User: The target is a circadian clock KaiB family protein from Alphaproteobacteria.
Target sequence: MDLVETPSSGAVLRLRLYVARSTPNSVRAEHNLSLILDGLDLGTTPPELEIIDVFSQPRRAITDGIIVTPTLICQAADKRLFLMGDLTDHAQVRRVLMDLMTA
Starting nanobody, numbered sequentially along the chain: QVKLEESGGGSVQTGGSLRLTCAASGRTFSAYYNGWFRQAPGKEREFVSGISSSGGETGYADSVKGRFTISRDNAKNTVDLQMNSLKPEDTAIYYCAAGAGNSFHPDPAVYPYWGQGTQVTVSS

The two are predicted to dock like this:
């Protein structure tokens, strides 16, 4: 049985998905991330998710150190990690996000 | 899961108006952006209008700009498309779509969640 851990005391999952919009890998990443998040049972507190197109906001991509797209920046509390690629393995991504939130 | 249901379709004469509603069931609809798409017989599904999750940003295909208005009510979990000055060229099945995040996109492949569609027919 898969248990979903609720973020403790003030923890918020913050996500930034950097994309080159309309490219196949970025389209798949956006699609997959919606499904991944729908599969997380986070109770009433949805994660903060921002989709950032590197062509419309290139300074943000540079500031965040984005080298390839798509790249998902995942942050909870003082922990931060990068997931590159189209997020096809939903279960693996969900495990990473749940682990990040248990700190 | 997010489930979407369109309503408000029907038949009107040229110059008429219709209001489409997309109703969502789900606790976090305010975390979703929405798009309206349409598909006429023999054509590919095309973007009509989009609205950000907050409602603060909207977009329209050139063919409907100035005639259609998209709005959302996150308390009611609905997105509406007010369609004025309808033309025969607006005849199509209209689909509501949703994806997680802040910002809509004109590419239908981005959206994992779709309604079943509602027919709009505009007669001369």
């Amino acid at each position: 049985m898969d248990l979903v851990e609720t973020p403790s005391s003030g923890a918020v999952l913050r996500l930034r998905l950097y994309v080159a919009r309309s490219t196949p890998n970025s389209v798949r990443a956006e699609h997959n991330l919606s499904l991944i998040l729908d599969g997380l049972d986070l109770g009433t507190t949805p994660p903060e998710l921002e989709i950032i197109d590197v062509f419309s906001q290139p300074r943000r991509a540079i500031t965040d150190g984005i080298i390839v797209t798509p790249t998902l920046i995942c942050q909870a509390a003082d922990k931060r990690l990068f997931l590159m690629g189209d997020l096809t393995d939903h279960a693996q991504v969900r495990r990473v996000l749940m682990d990040l939130m248990t700190a | 899961q997010v489930k979407l249901e369109e309503s408000g379709g029907g038949s009107v004469q040229t110059g008429g108006s219709l209001r489409l509603t997309c109703a969502a069931s789900g606790r976090t609809f305010s975390a979703y952006y929405n798009g309206w798409f349409r598909q006429a017989p023999g054509k590919e599904r095309e973007f009509v209008s989009g609205i950000s999750s907050s409602g603060g940003e909207t977009g329209y295909a050139d063919s409907v700009k100035g005639r259609f208005t998209i709005s959302r009510d996150n308390a009611k979990n609905t997105v509406d498309l007010q369609m004025n000055s309808l033309k025969p060229e607006d005849t199509a099945i209209y689909y509501c779509a949703a994806g997680a995040g802040n910002s809509f996109h004109p590419d239908p492949a981005v959206y994992p969640y779709w309604g079943q569609g509602t027919q709009v027919t505009v007669s001369s």

Advisor: Every structure and binding outcome here comes from computation, not measurement.

User: How does the R27Q substitution in the binder's CDR1 alter the interaction with the target?

Advisor: The predicted interaction is greatly diminished. Binder R27 has no lasting target contact in the parent, yet with glutamine the complex cannot be modelled reliably. The contacts don't explain the loss.

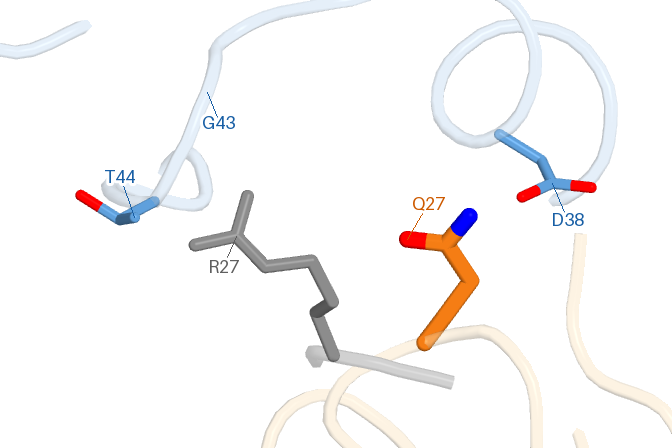
R27Q overlaid on the parent's pose near target D38, G43 and T44, with the old side chain gray, the new one orange and target residues blue. Here and below, any dashes link polar atoms that lie close in one sampled model; the text goes by what most predictions agree on, which may be fewer bonds.

User: Does R27S strengthen the binder's hold?

Advisor: No, predicted binding gets much weaker. Serine also leaves the binding mode uncertain. Both substitutions remove length and positive charge, but neither removes a steady contact, so the cause is unclear.

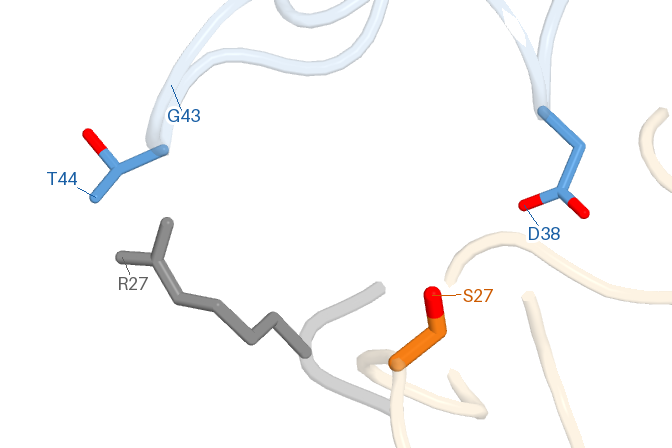
R27S overlaid on the parent's pose near target D38, G43 and T44.

User: Briefly: T28L with Y113D, and binding?

Advisor: They severely impair it in the prediction, leaving no dependable pose. In the parent, CDR1's T28 has no steady partner, while CDR3's Y113 rests against target L35 and D38 and hydrogen-bonds to D38. Aspartate could repel that acidic residue, though its effect can't be separated from T28L.

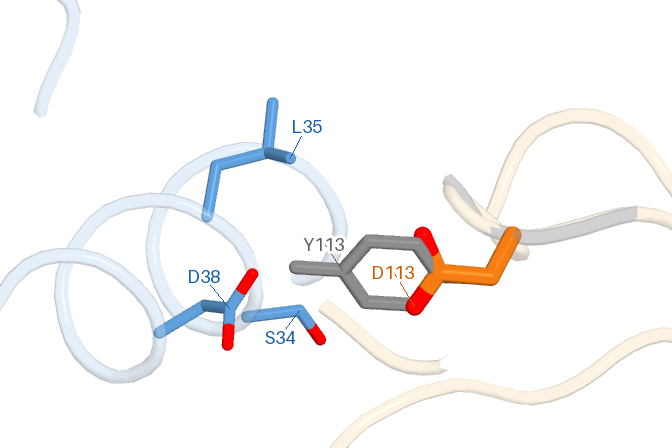
Y113D overlaid on the parent's pose beside target S34, L35 and D38.

User: Is the mutant with R27A and Y111S predicted to bind more strongly?

Advisor: No, it appears to bind far more weakly. Binder position 27 still lacks a stable contact, and CDR3 position 111 grazes target H31 as either tyrosine or serine. Losing two large side chains might alter the loops' shapes, but the contacts offer no explanation.

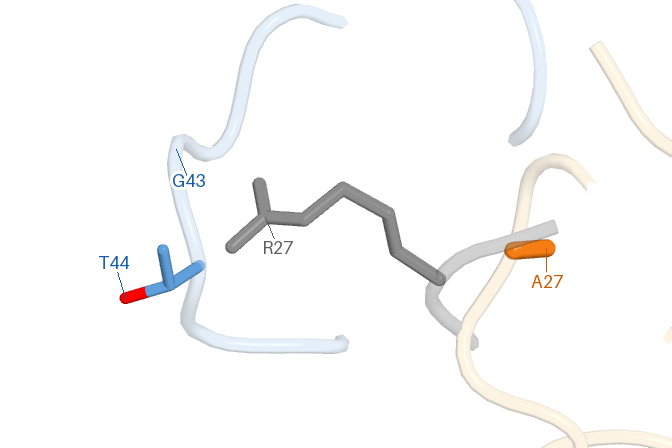
R27A near target G43 and T44.

User: Does S103K with Y111L reduce affinity?

Advisor: Yes, predicted affinity drops sharply, and no reliable complex emerges. In the parent, CDR3's S103 hydrogen-bonds to target R21 through its backbone. Lysine would put a positive charge near that arginine, while Y111L replaces the ring that brushes target H31. Either could be responsible.

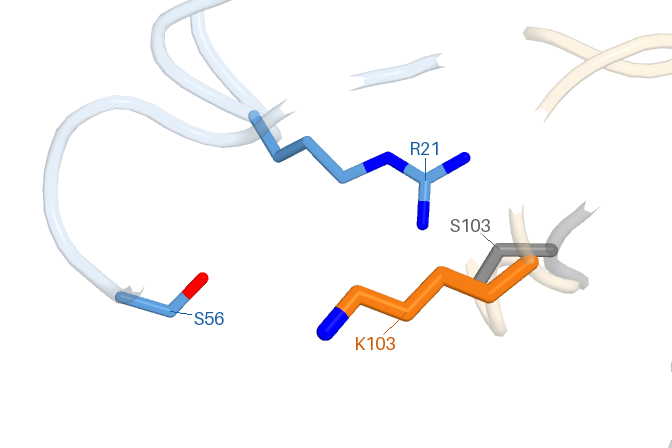
S103K overlaid on the parent's pose near target R21 and S56.

User: What are A100L and P112Y, both in CDR3, likely to do to binding?

Advisor: Likely diminish it. Binder A100 sits against target S34 and hydrogen-bonds to it through the backbone, whereas leucine meets target L37 and L49 instead. Binder P112 covers target H31, S34 and L35, and tyrosine keeps only H31 and L35.

The extra bulk seems to shift the loop off this helix residue, S34. Binder F104 also loses its bond to target R21, and new contacts, including one from binder Y33 to R21, don't compensate.

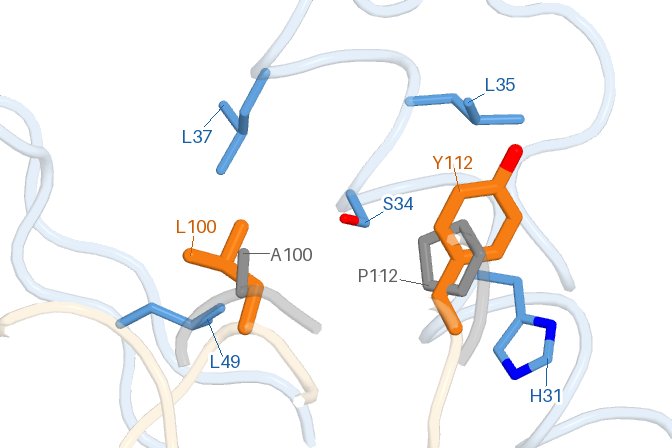
A100L and P112Y among target H31, S34, L35, L37 and L49.

User: How does Y113H alter the interaction?

Advisor: The predicted interaction is enhanced, and this mutant becomes the parent. Histidine still lies against target D38, although tyrosine's hydrogen bond to it and contact with target L35 are gone. Binder R27 gains a hydrogen bond to the backbone of target L40. A smaller, polar ring may suit this acidic spot and let CDR1 settle closer.

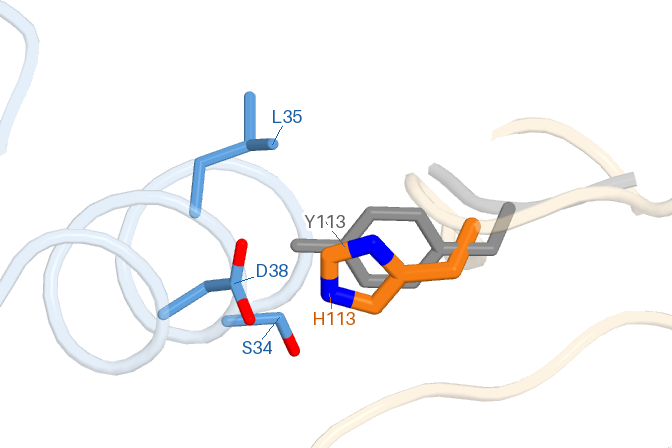
Y113H beside target S34, L35 and D38.

User: Do A31S in CDR1 and G99A in CDR3 strengthen the hold?

Advisor: Yes, they strengthen predicted binding, and both carry forward into the parent. Binder position 31 goes from resting on target P46 to skimming it, and position 99 only brushes target S34 before and after.

The gains are hydrogen bonds elsewhere: binder Y33 to target E30, binder H105 to the backbone of target R21, and binder H113 to target D38. Binder Q1 and H105 give up contacts with target D38 and S22, respectively. Alanine is less flexible than glycine and may steady CDR3, but neither substitution can be credited alone.

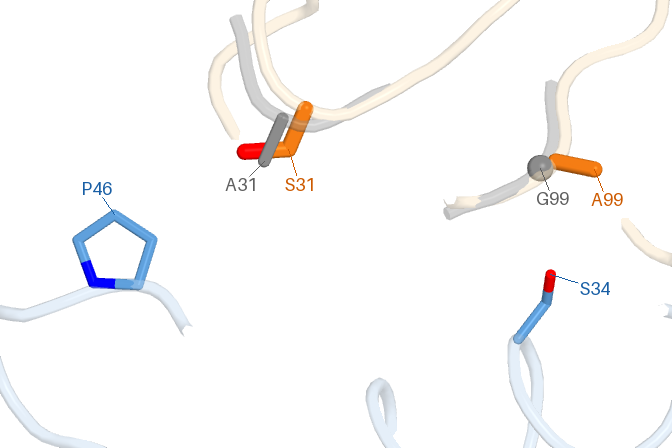
A31S and G99A with target S34 and P46.

User: Briefly: Y33V with F104Y, and binding?

Advisor: They are predicted to impair it. Valine has no hydroxyl to replace the bond from binder Y33 to target E30. In CDR3, position 104 loses its backbone hydrogen bond to target R21 and now just grazes it, and neighboring S103 loses its bond to R21 too. Two polar anchors suffer together, so the blame can't be divided.

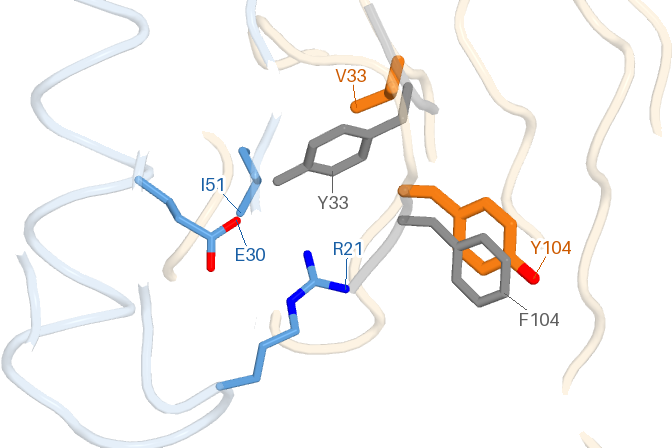
Y33V and F104Y near target R21, E30 and I51.

User: Is the mutant with Y33E and F104Q predicted to bind more strongly?

Advisor: No, it appears to bind far more weakly, with no trustworthy pose. Glutamate would face target E30 with a like charge where tyrosine offers a hydrogen bond. Glutamine could in principle keep the backbone bond to target R21, but the phenylalanine ring may help shape the loop that presents it.

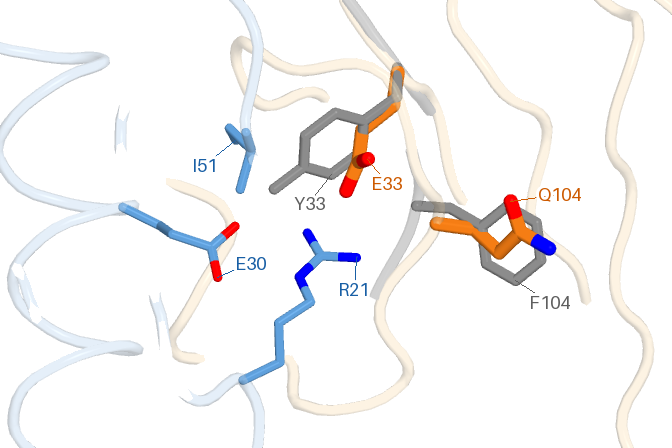
Y33E and F104Q overlaid on the parent's pose near target R21, E30 and I51.

User: Does A100L with V110L reduce affinity?

Advisor: Yes, computed affinity falls steeply. Binder L100 keeps alanine's contacts with target S34 this time and adds target L37 and P46. In CDR3, L110 lies against target V27 and E30, as valine does.

New backbone bonds form from binder V2 to target D38 and from binder T28 to target T44. However, binder Y33, H105 and H113 lose their hydrogen bonds to target E30, R21 and D38. The larger side chains may reseat the binder at the expense of those bonds.

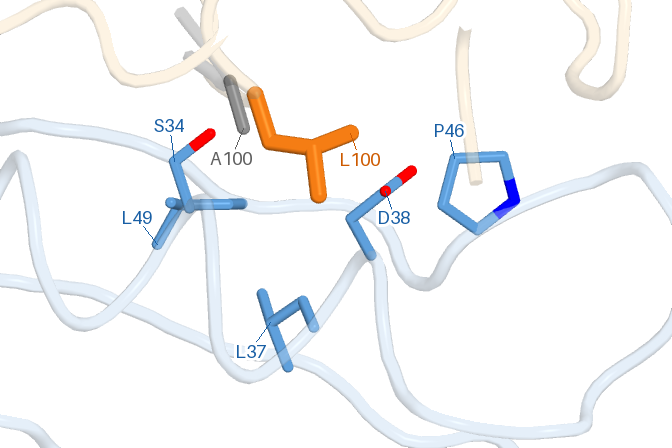
A100L among target S34, L37, D38, P46 and L49.

User: What's Y111D likely to do to binding?

Advisor: Likely diminish it greatly, and the model finds no convincing arrangement. Binder Y111 has only a glancing contact with target H31, which hardly accounts for that. Since the serine and leucine mutants also fare badly, albeit alongside other substitutions, the ring may support CDR3's own fold.

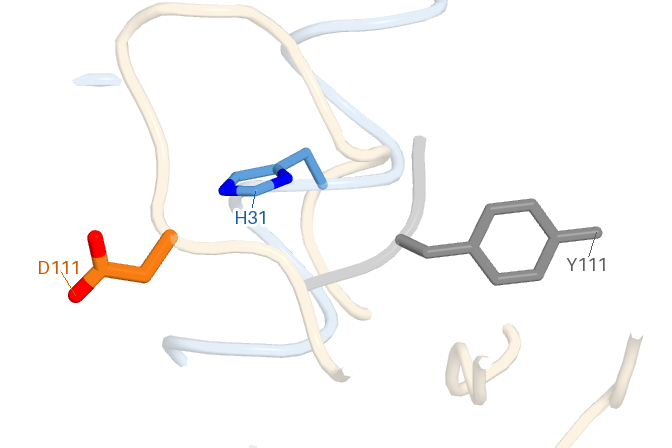
Y111D overlaid on the parent's pose near target H31.

User: How do G101D and A109S, both in CDR3, alter the interaction?

Advisor: The predicted interaction is greatly diminished, and the pose is unresolved. In the parent, binder G101 lightly touches target strand residues L49 and I51, and binder A109 makes a backbone hydrogen bond to target H31. Aspartate may be too bulky or too charged beside that hydrophobic pair, but serine's part is unknown.

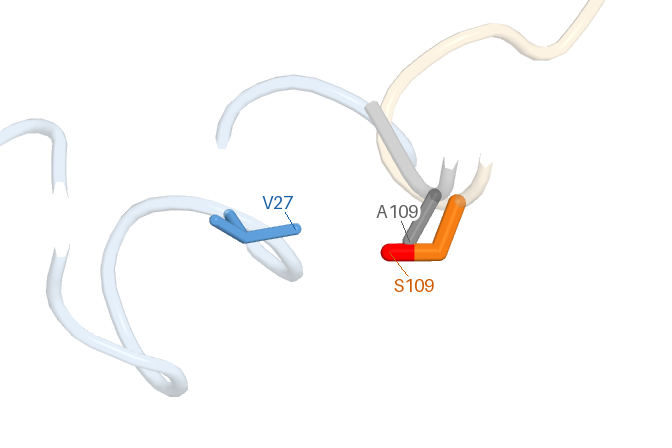
A109S overlaid on the parent's pose near target V27.

User: Does H105E with V110L strengthen the hold?

Advisor: No, modelled binding gets much weaker. Glutamate stays against target R21 and forms a salt bridge with it, but loses histidine's hydrogen bond to its backbone. Binder L110 keeps the contacts with target V27 and E30.

Meanwhile, binder Y32, Y33 and S103 lose their hydrogen bonds to target D38, E30 and R21. The salt bridge and a new bond from binder V2 to target D38 apparently cannot make up for that.

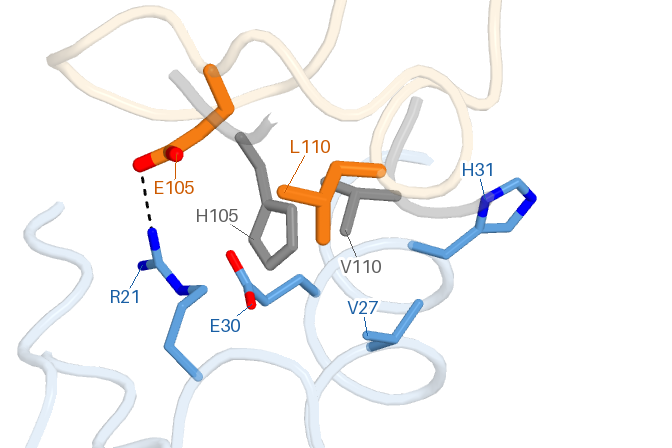
V110L and H105E with target R21, V27, E30 and H31.

User: Briefly: R27H with V110L, and binding?

Advisor: They badly impair predicted binding. In this parent, binder R27 leans on target D38, and histidine loses that contact. Binder L110 again meets target V27 and E30, while binder Y32, Y33 and H105 lose their bonds to target D38, E30 and R21.

Each V110L mutant so far loses the bond from binder Y33 to target E30 and gains one from binder V2 to target D38. That suggests leucine nudges the binder aside, although it never appears alone.

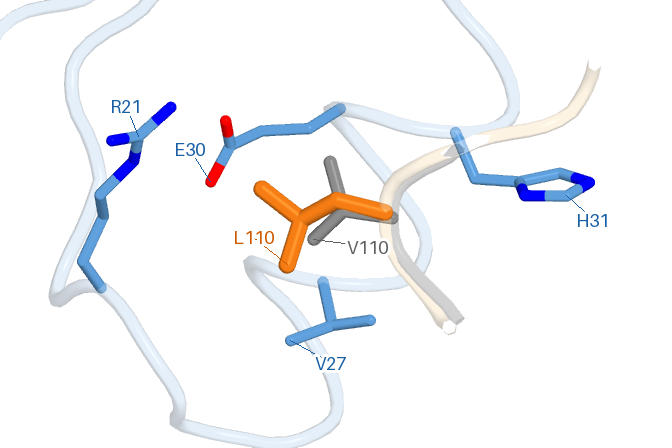
V110L near target R21, V27, E30 and H31.

User: Is the mutant with F104W and P112H predicted to bind more strongly?

Advisor: No, it appears to bind more weakly. Tryptophan keeps the backbone bond to target R21. Histidine keeps proline's contacts with target S34 and L35 and adds hydrogen bonds to target S34 and D38. Yet binder Y33 loses its bond to target E30. Proline's rigidity may matter more than the added bonds, though tryptophan's bulk could also contribute.

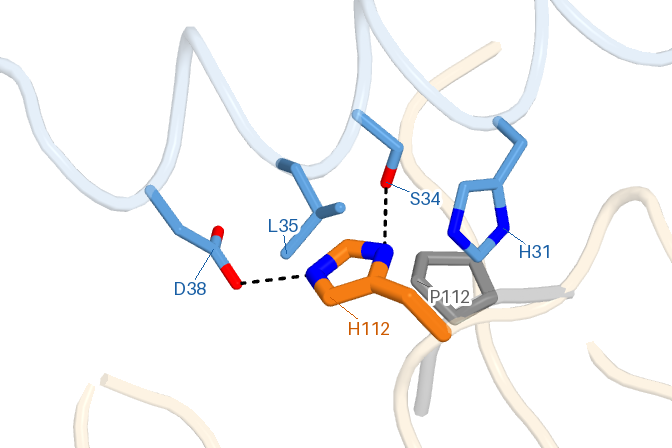
P112H beside target H31, S34, L35 and D38.

User: Does R27I reduce affinity?

Advisor: No, predicted affinity seems steady, and the parent is kept. Isoleucine gives up arginine's contact with target D38 and finds no regular partner, so neither that contact nor the charge looks essential here. Glutamine and serine fare far worse, but in a different parent, and the contacts don't explain the contrast.

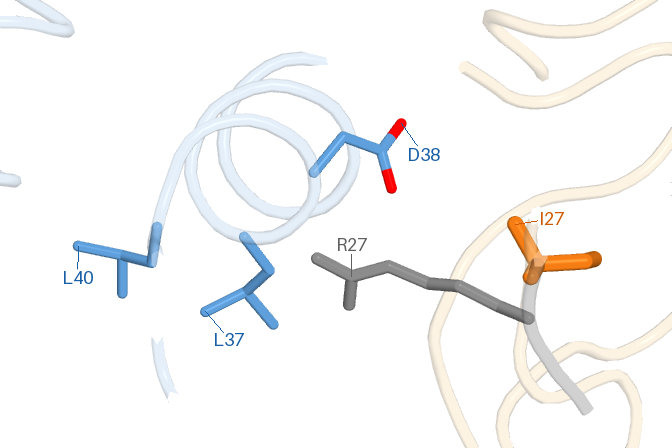
R27I near target L37, D38 and L40.

User: Which design is best overall, and what does this target want from a binder?

Advisor: The best carries A31S, G99A and Y113H, and is predicted to bind better than the starting nanobody, with a confidently modelled interface.
Its sequence: QVKLEESGGGSVQTGGSLRLTCAASGRTFSSYYNGWFRQAPGKEREFVSGISSSGGETGYADSVKGRFTISRDNAKNTVDLQMNSLKPEDTAIYYCAAAAGNSFHPDPAVYPHWGQGTQVTVSS

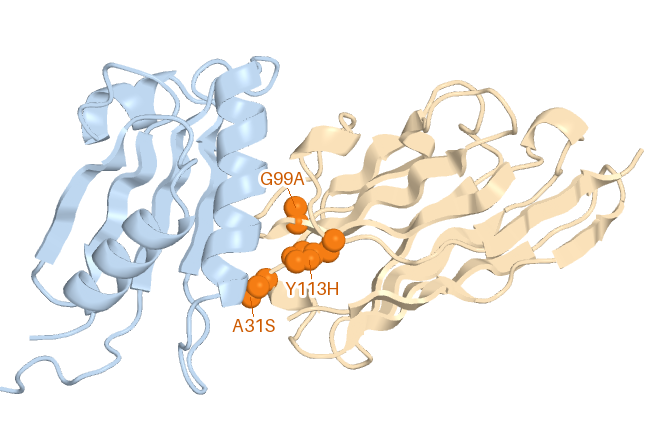
The final complex, with the target pale blue, the binder pale orange and the side chains that differ from the start as orange spheres.

The predictions favor a CDR3 with compact side chains along the target's helix: binder A100 at target S34, binder V110 at target V27 and E30, and binder P112 at target S34 and L35. The backbone of binder A109 bonds to target H31. Binder N102 meets the target's strand at E50 and I51, while binder S103, F104 and H105 hold target R21 through hydrogen bonds involving backbone atoms.

They also favor hydrogen-bonding rings at the target's acidic residues: binder Y33 for E30, and binder Y32 and H113 for D38. Histidine at 113 is the only gain traced to a single substitution. Binder Y111 is worth keeping despite its slight contact, and position 27 accepts isoleucine in the improved parent, though not every replacement is tolerated.

The predictions disfavor extra bulk at binder positions 100, 110 and 112, acids facing target E30 or D38, and lysine near target R21, though that evidence comes from paired substitutions. New contacts bring no predicted benefit in mutants that lose the parent's hydrogen bonds to target R21 or E30.